# Nanobody design against a Planctomycetota nucleotidyl transferase domain

The target is a polymerase nucleotidyl transferase domain-containing protein from Planctomycetota.

Target sequence: MALVCRDAIRAKYPTARIVLYGSYARGQAGPESDLDLLVLLDEDVTPEKKRIIRDMLYDIGLAEDFVISVIIRSVEKWNSPISQAMLLYRIIQQEGIQVA

Starting nanobody, numbered sequentially along the chain: QVQLQESGGGLVQAGGSLRLSCAVSGSISDKYVMDWYRQAPGKQRELVASLASSRFTAYADSVKGRFTITRDNAKNTVYLQMNSLKPEDTAVYYCHALERRGTPNRPRQQYWGQGTQVTVSS

Every structure and every effect on binding described here comes from computation, not from experiment.

## Gln110→His

Gln110→His, in the binder's CDR3, is predicted to be deleterious. Gln110 rests against target Gly27, but the mutant cannot be placed reliably on the target, so its contacts offer no explanation. The starting design remains the incumbent.

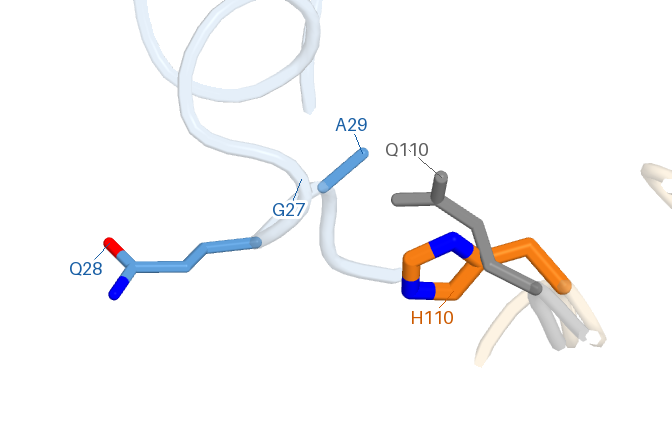
Gln110→His near target Gly27, Gln28 and Ala29, with the old side chain gray, the new one orange and target residues blue. Each close-up shows one of several predicted models, with close polar atoms joined by dashes; the text counts only contacts that most of the models share.

## Tyr59→Phe + Arg100→Ser + Thr103→Ser + Pro104→Gly

Together these edits are predicted to be beneficial, and the mutant becomes the incumbent. In CDR2, Phe59 keeps the backbone hydrogen bond to target Arg6. In CDR3, Ser100 gives up arginine's salt bridges to target Glu64 and Asp65 and its bond to the Ala63 backbone, bonding to the Glu64 backbone instead. Positions 103 and 104 make no lasting contact before or after.

Elsewhere, binder Asp35 gains a hydrogen bond to the backbone of target Met1, and the backbones of binder Ser53 and Ser54 bond to target Glu64. The nanobody may be settling more closely, but no single edit can be credited.

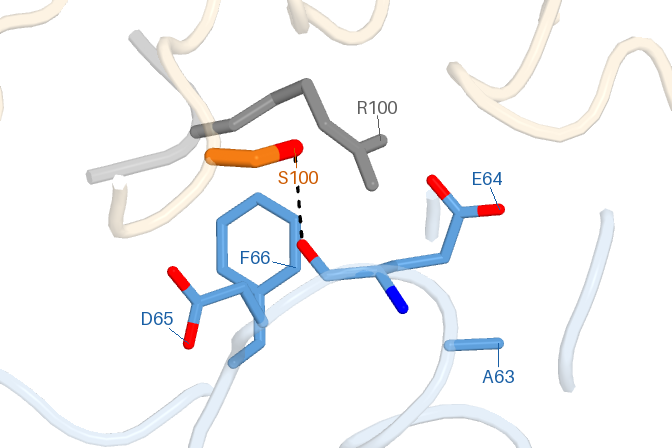
Arg100→Ser with target Ala63, Glu64, Asp65 and Phe66.

## Gln109→Tyr

The prediction for Gln109→Tyr is beneficial, and the edit is carried forward. The CDR3 glutamine has no stable partner, whereas tyrosine lies against target Pro31. Aromatic rings pair well with proline, which plausibly explains the gain. Binder Arg108 also forms a backbone hydrogen bond with that proline, and binder Ser100 switches from target Glu64 to Asp65.

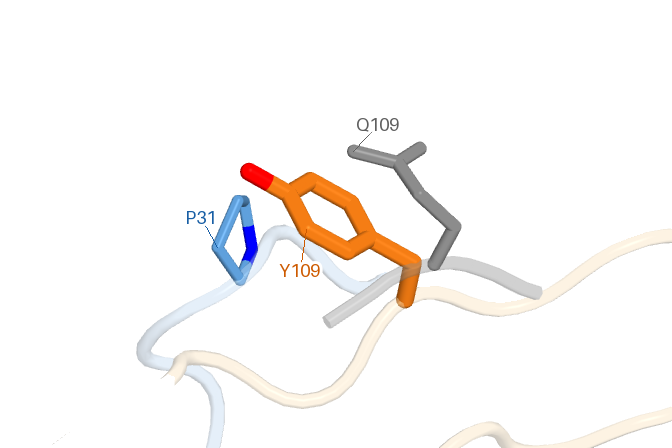
Gln109→Tyr beside target Pro31.

## Asp35→Pro + Ser53→Gly + Ala58→Ser + Ser100→Ala

This combination is predicted to be strongly deleterious and is discarded. In the incumbent, binder Asp35, Ser53 and Ser100 hydrogen-bond to target Met1, Glu64 and Asp65, respectively, while binder Ala58 touches target Leu3 and Val4. The mutant has no trustworthy docked structure. It removes several polar side chains and introduces a proline that could distort the backbone, so the cause cannot be singled out.

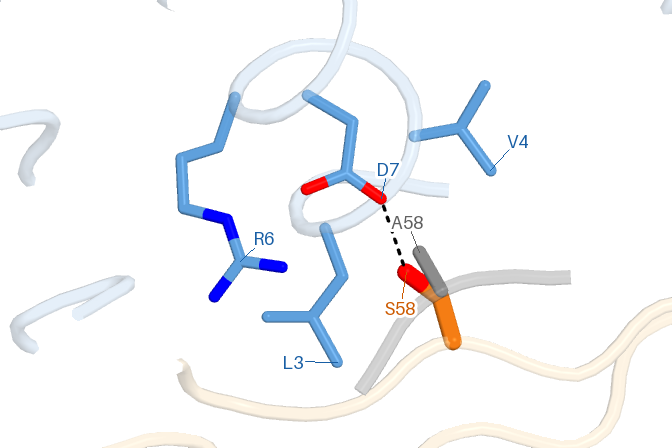
Ala58→Ser, one of the combined edits, with target Leu3, Val4, Arg6 and Asp7.

## Ala58→Ser

On its own, Ala58→Ser is predicted to be deleterious, though less so than the combination. This CDR2 serine keeps alanine's contacts with target Leu3 and Val4 and even adds a hydrogen bond to Asp7. The new bond may not repay the cost of stripping water from a hydroxyl beside nonpolar side chains. Alanine stays.

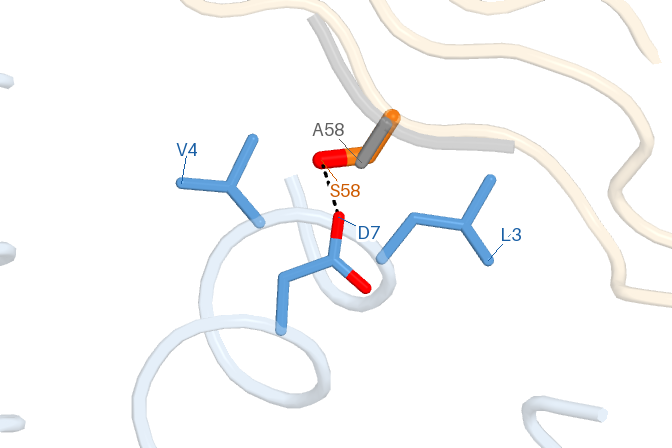
Ala58→Ser against target Leu3, Val4 and Asp7.

## Leu98→Ile

A beneficial effect is predicted for Leu98→Ile, which joins the incumbent. Both isomers sit in CDR3 against target Tyr24 and Phe66, and framework Leu47 of the binder now also reaches target Ala2. With the same partners at position 98, the contacts explain little. Isoleucine's branching may simply fit the aromatic patch better.

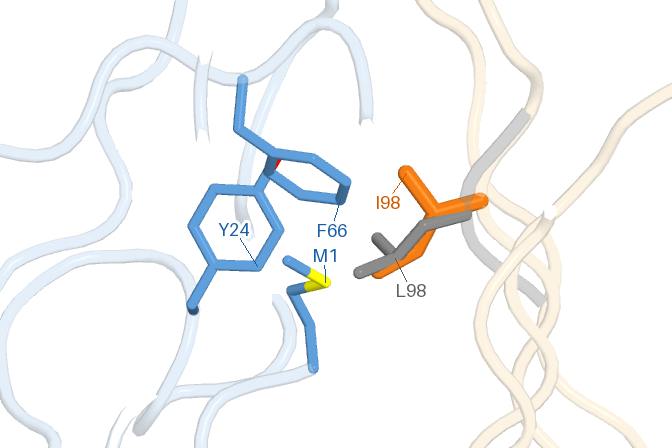
Leu98→Ile with target Met1, Tyr24 and Phe66.

## Ser100→Trp

Ser100→Trp is predicted to be highly deleterious and is rejected. In the current incumbent, Ser100 only grazes target Asp65, and tryptophan finds no lasting partner. Binder Val33 loses target Met1, while the backbones of binder Arg101 and Gly102 lose their bonds to target Asp65. The rigid, bulky ring probably disturbs the shape of CDR3.

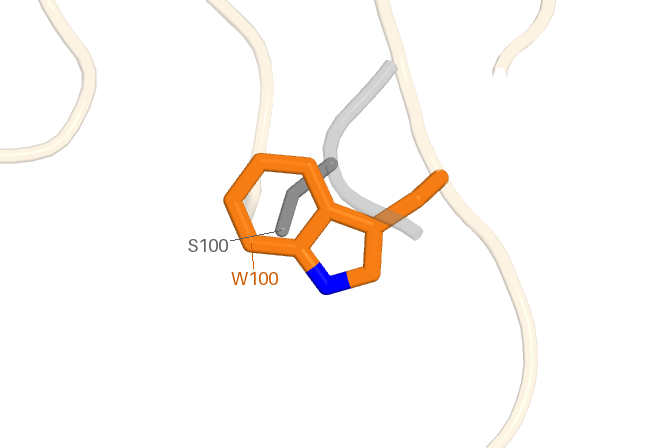
Ser100→Trp, with the old binder superposed on the new pose and no target residue near enough to draw.

## Gln110→Phe

Gln110→Phe comes out neutral in the prediction, so glutamine is retained. By now Gln110 touches target Ala29 and hydrogen-bonds to its backbone. Phenylalanine trades that bond for broader contact with target Tyr24, Ala29 and Gly30. Binder Arg101 gains a bond to the target Pro31 backbone, while binder Gly102 and Arg108 lose bonds to target Asp65 and Glu64, respectively. Gains and losses appear to cancel.

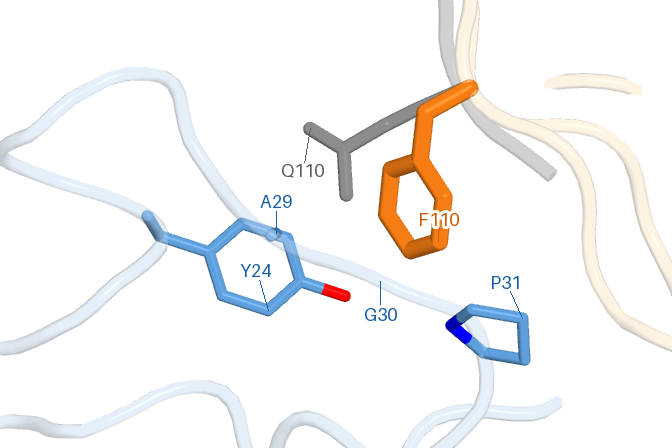
Gln110→Phe with target Tyr24, Ala29, Gly30 and Pro31.

## Ser50→Ala

The predicted effect of Ser50→Ala in CDR2 is deleterious, and the incumbent stands. Alanine still touches target Leu3 but lacks the hydroxyl that bonds to the backbone of target Met1, the likeliest reason for the loss. Binder Leu47 also shifts from target Ala2 to Val99, and binder Gly102 lets go of target Asp65.

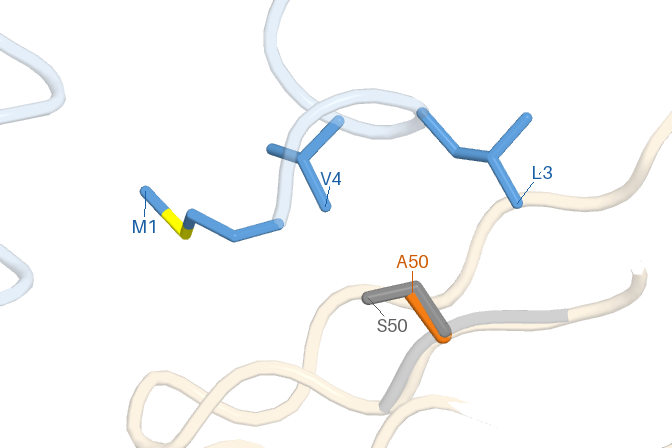
Ser50→Ala near target Met1, Leu3 and Val4.

## Arg101→Lys

Arg101→Lys is predicted to be neutral and is not adopted. Arg101 holds target Asp65 through its backbone, and lysine makes no persistent contact. Binder Gly102 loses its bond to that aspartate too, but binder Lys31 forms a salt bridge with it, which may compensate.

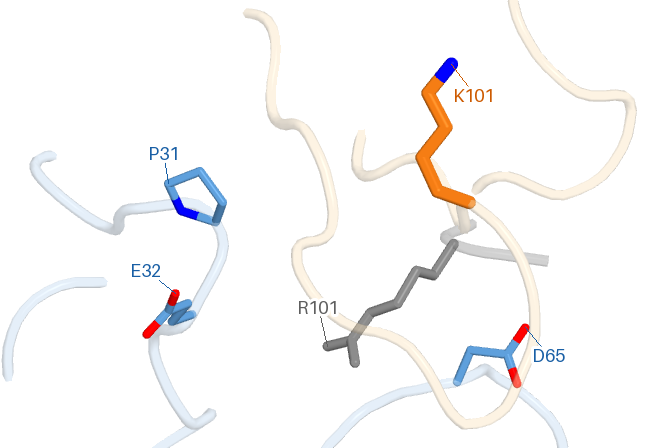
Arg101→Lys with target Pro31, Glu32 and Asp65.

## Asp35→Val

For Asp35→Val, at the end of CDR1, the prediction is severely deleterious, so aspartate stays. Valine cannot make the hydrogen bond to the target Met1 backbone and only brushes that residue. Binder Leu47 moves from target Ala2 to Val99, binder Ser50 loses target Leu3, and binder Arg108 loses its bond to target Glu64. The carboxylate seems to anchor the start of the target chain. Its removal may also have contributed to the earlier result with Pro35.

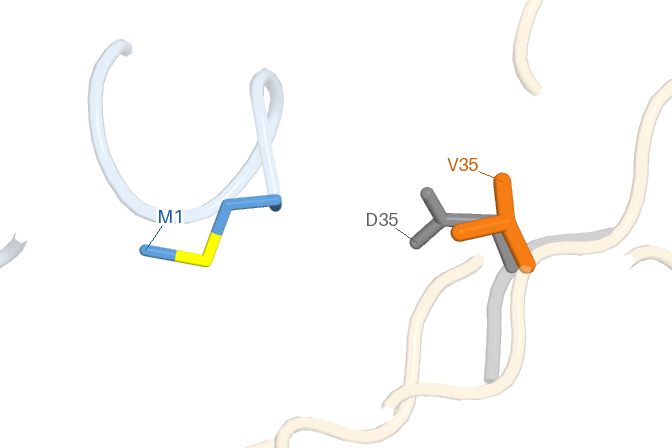
Asp35→Val beside target Met1.

## Ala52→Glu

Ala52→Glu is predicted to be strongly deleterious and is dropped. This CDR2 alanine makes only slight contact with target Val4 and Glu64, and the mutant yields no dependable binding arrangement. A longer, negative side chain would probably crowd the valine and repel the glutamate.

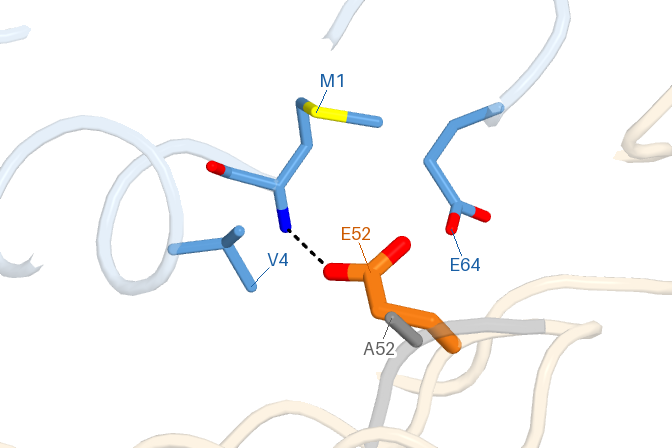
Ala52→Glu with target Met1, Val4 and Glu64.

## Arg108→Tyr

A large deleterious effect is predicted for Arg108→Tyr, leaving the incumbent unchanged. The CDR3 arginine lies along target Pro31, Asp65 and Phe66, bonds to the backbones of Glu64 and Asp65, and forms a salt bridge with Asp65. Tyrosine instead touches target Ser33, Phe66 and Val67, with hydrogen bonds to the Pro31 and Val67 backbones. Binder Arg101 also loses target Asp65. The new contacts apparently cannot replace arginine's hold on the acidic segment.

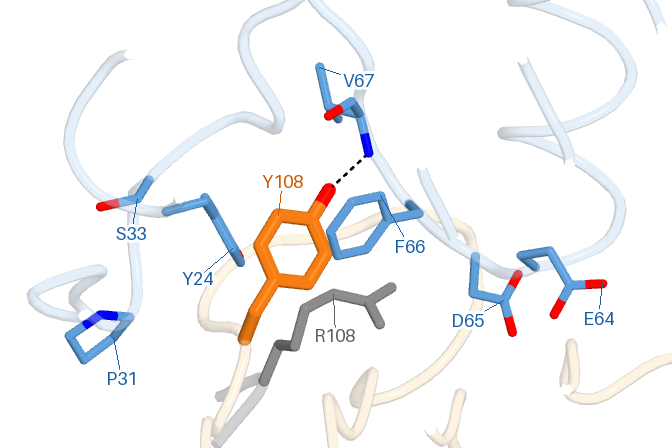
Arg108→Tyr among target Tyr24, Pro31, Ser33, Glu64, Asp65, Phe66 and Val67.

## Tyr109→Ala

Tyr109→Ala is predicted to be deleterious, and tyrosine is kept. Alanine no longer reaches target Pro31. Binder Arg108 loosens its grip on target Glu64 and Asp65, and binder Leu47 loses target Ala2. As with the earlier gain from glutamine to tyrosine, this suggests that the ring against Pro31 matters.

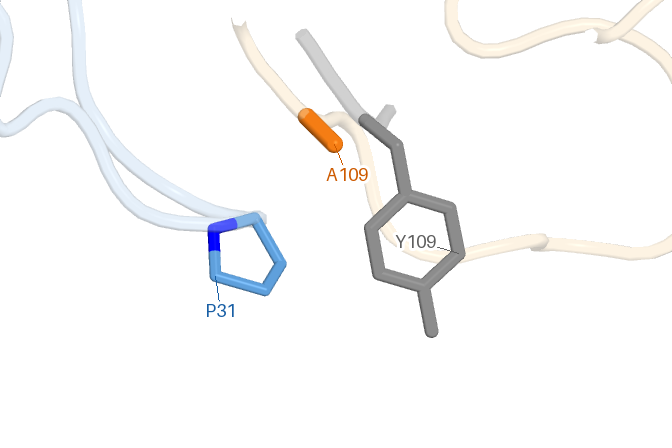
Tyr109→Ala beside target Pro31.

## Ser53→Met

Predicted binding is essentially unchanged by Ser53→Met, a neutral edit that is not carried forward. Methionine keeps the CDR2 backbone bond to target Glu64 and replaces serine's side-chain bond with packing against the same residue. Binder Arg108 loses its bond to that glutamate's backbone. The hydroxyl at position 53 thus appears replaceable.

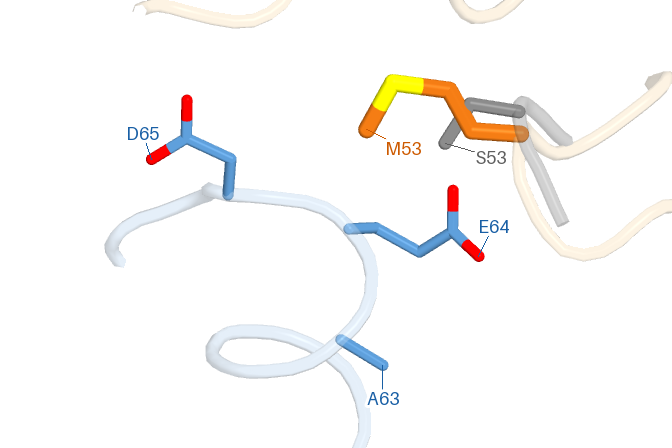
Ser53→Met with target Ala63, Glu64 and Asp65.

## Arg108→Ser

Arg108→Ser is predicted to be deleterious, though less than tyrosine, and arginine stays. The mutant bonds to the backbones of target Pro31 and Asp65 but loses the salt bridge and arginine's packing. Binder Arg101 and Gly102 both release target Asp65. Both replacements point to a need for a long, positive side chain, and serine may do less harm because it does not push into a new site.

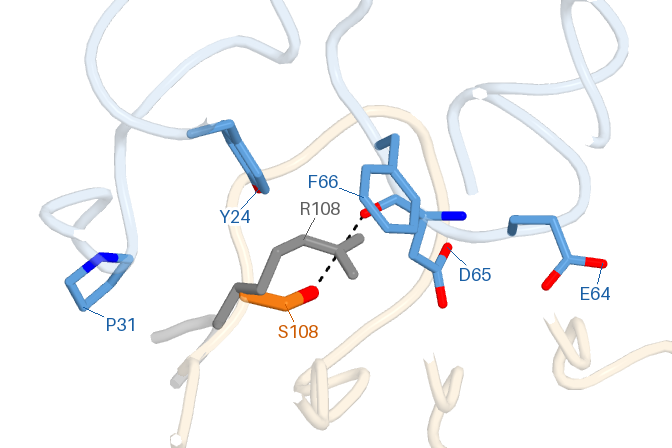
Arg108→Ser with target Tyr24, Pro31, Glu64, Asp65 and Phe66.

## Ser50→Trp

The prediction for Ser50→Trp is sharply deleterious, and the edit is discarded. Serine fits against target Leu3 and bonds to the Met1 backbone, whereas the mutant has no reliable position on the target. Tryptophan removes the hydroxyl, as alanine does, and probably overfills the space as well.

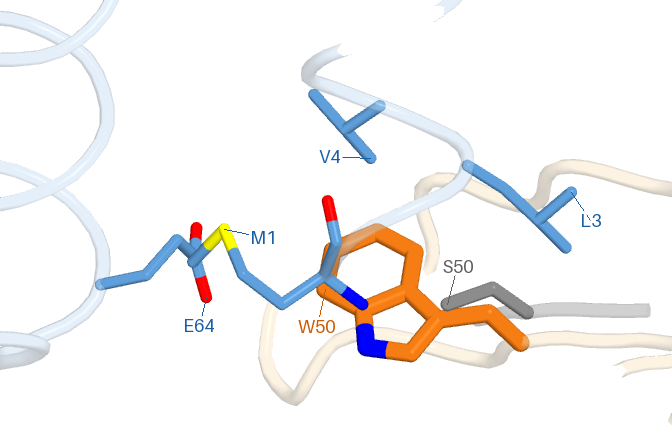
Ser50→Trp near target Met1, Leu3, Val4 and Glu64.

## What this target wants from a binder

The best design carries Tyr59→Phe + Leu98→Ile + Arg100→Ser + Thr103→Ser + Pro104→Gly + Gln109→Tyr. It is predicted to bind far better than the starting nanobody, with a confidently modelled interface.

Final sequence: QVQLQESGGGLVQAGGSLRLSCAVSGSISDKYVMDWYRQAPGKQRELVASLASSRFTAFADSVKGRFTITRDNAKNTVYLQMNSLKPEDTAVYYCHAIESRGSGNRPRYQYWGQGTQVTVSS

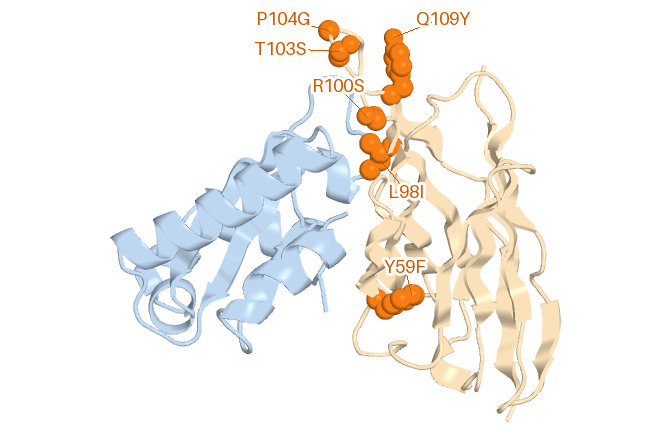
The final complex, with the target pale blue, the binder pale orange and side chains that differ from the start as orange spheres.

At the start of the target chain, the predictions favor binder Asp35 and Ser50 as hydrogen-bond partners for the Met1 backbone, and a small, nonpolar Ala58 against Leu3 and Val4. Binder Val33, Leu47 and Asp61, the last forming salt bridges with target Arg6 and Arg10, also contribute contacts but are untested.

In CDR3, they favor a branched, hydrophobic Ile98 against target Tyr24 and Phe66, an aromatic Tyr109 on target Pro31, and the long, positive Arg108 at target Glu64 and Asp65. There is more latitude at binder positions 53, 101 and 110, where methionine, lysine and phenylalanine, respectively, are predicted to be neutral, although histidine at 110 is unfavorable in the starting design.

The predictions argue against tryptophan at binder position 50 or 100, glutamate at 52 beside target Glu64, serine at 58, and giving up the charged side chains at 35 and 108.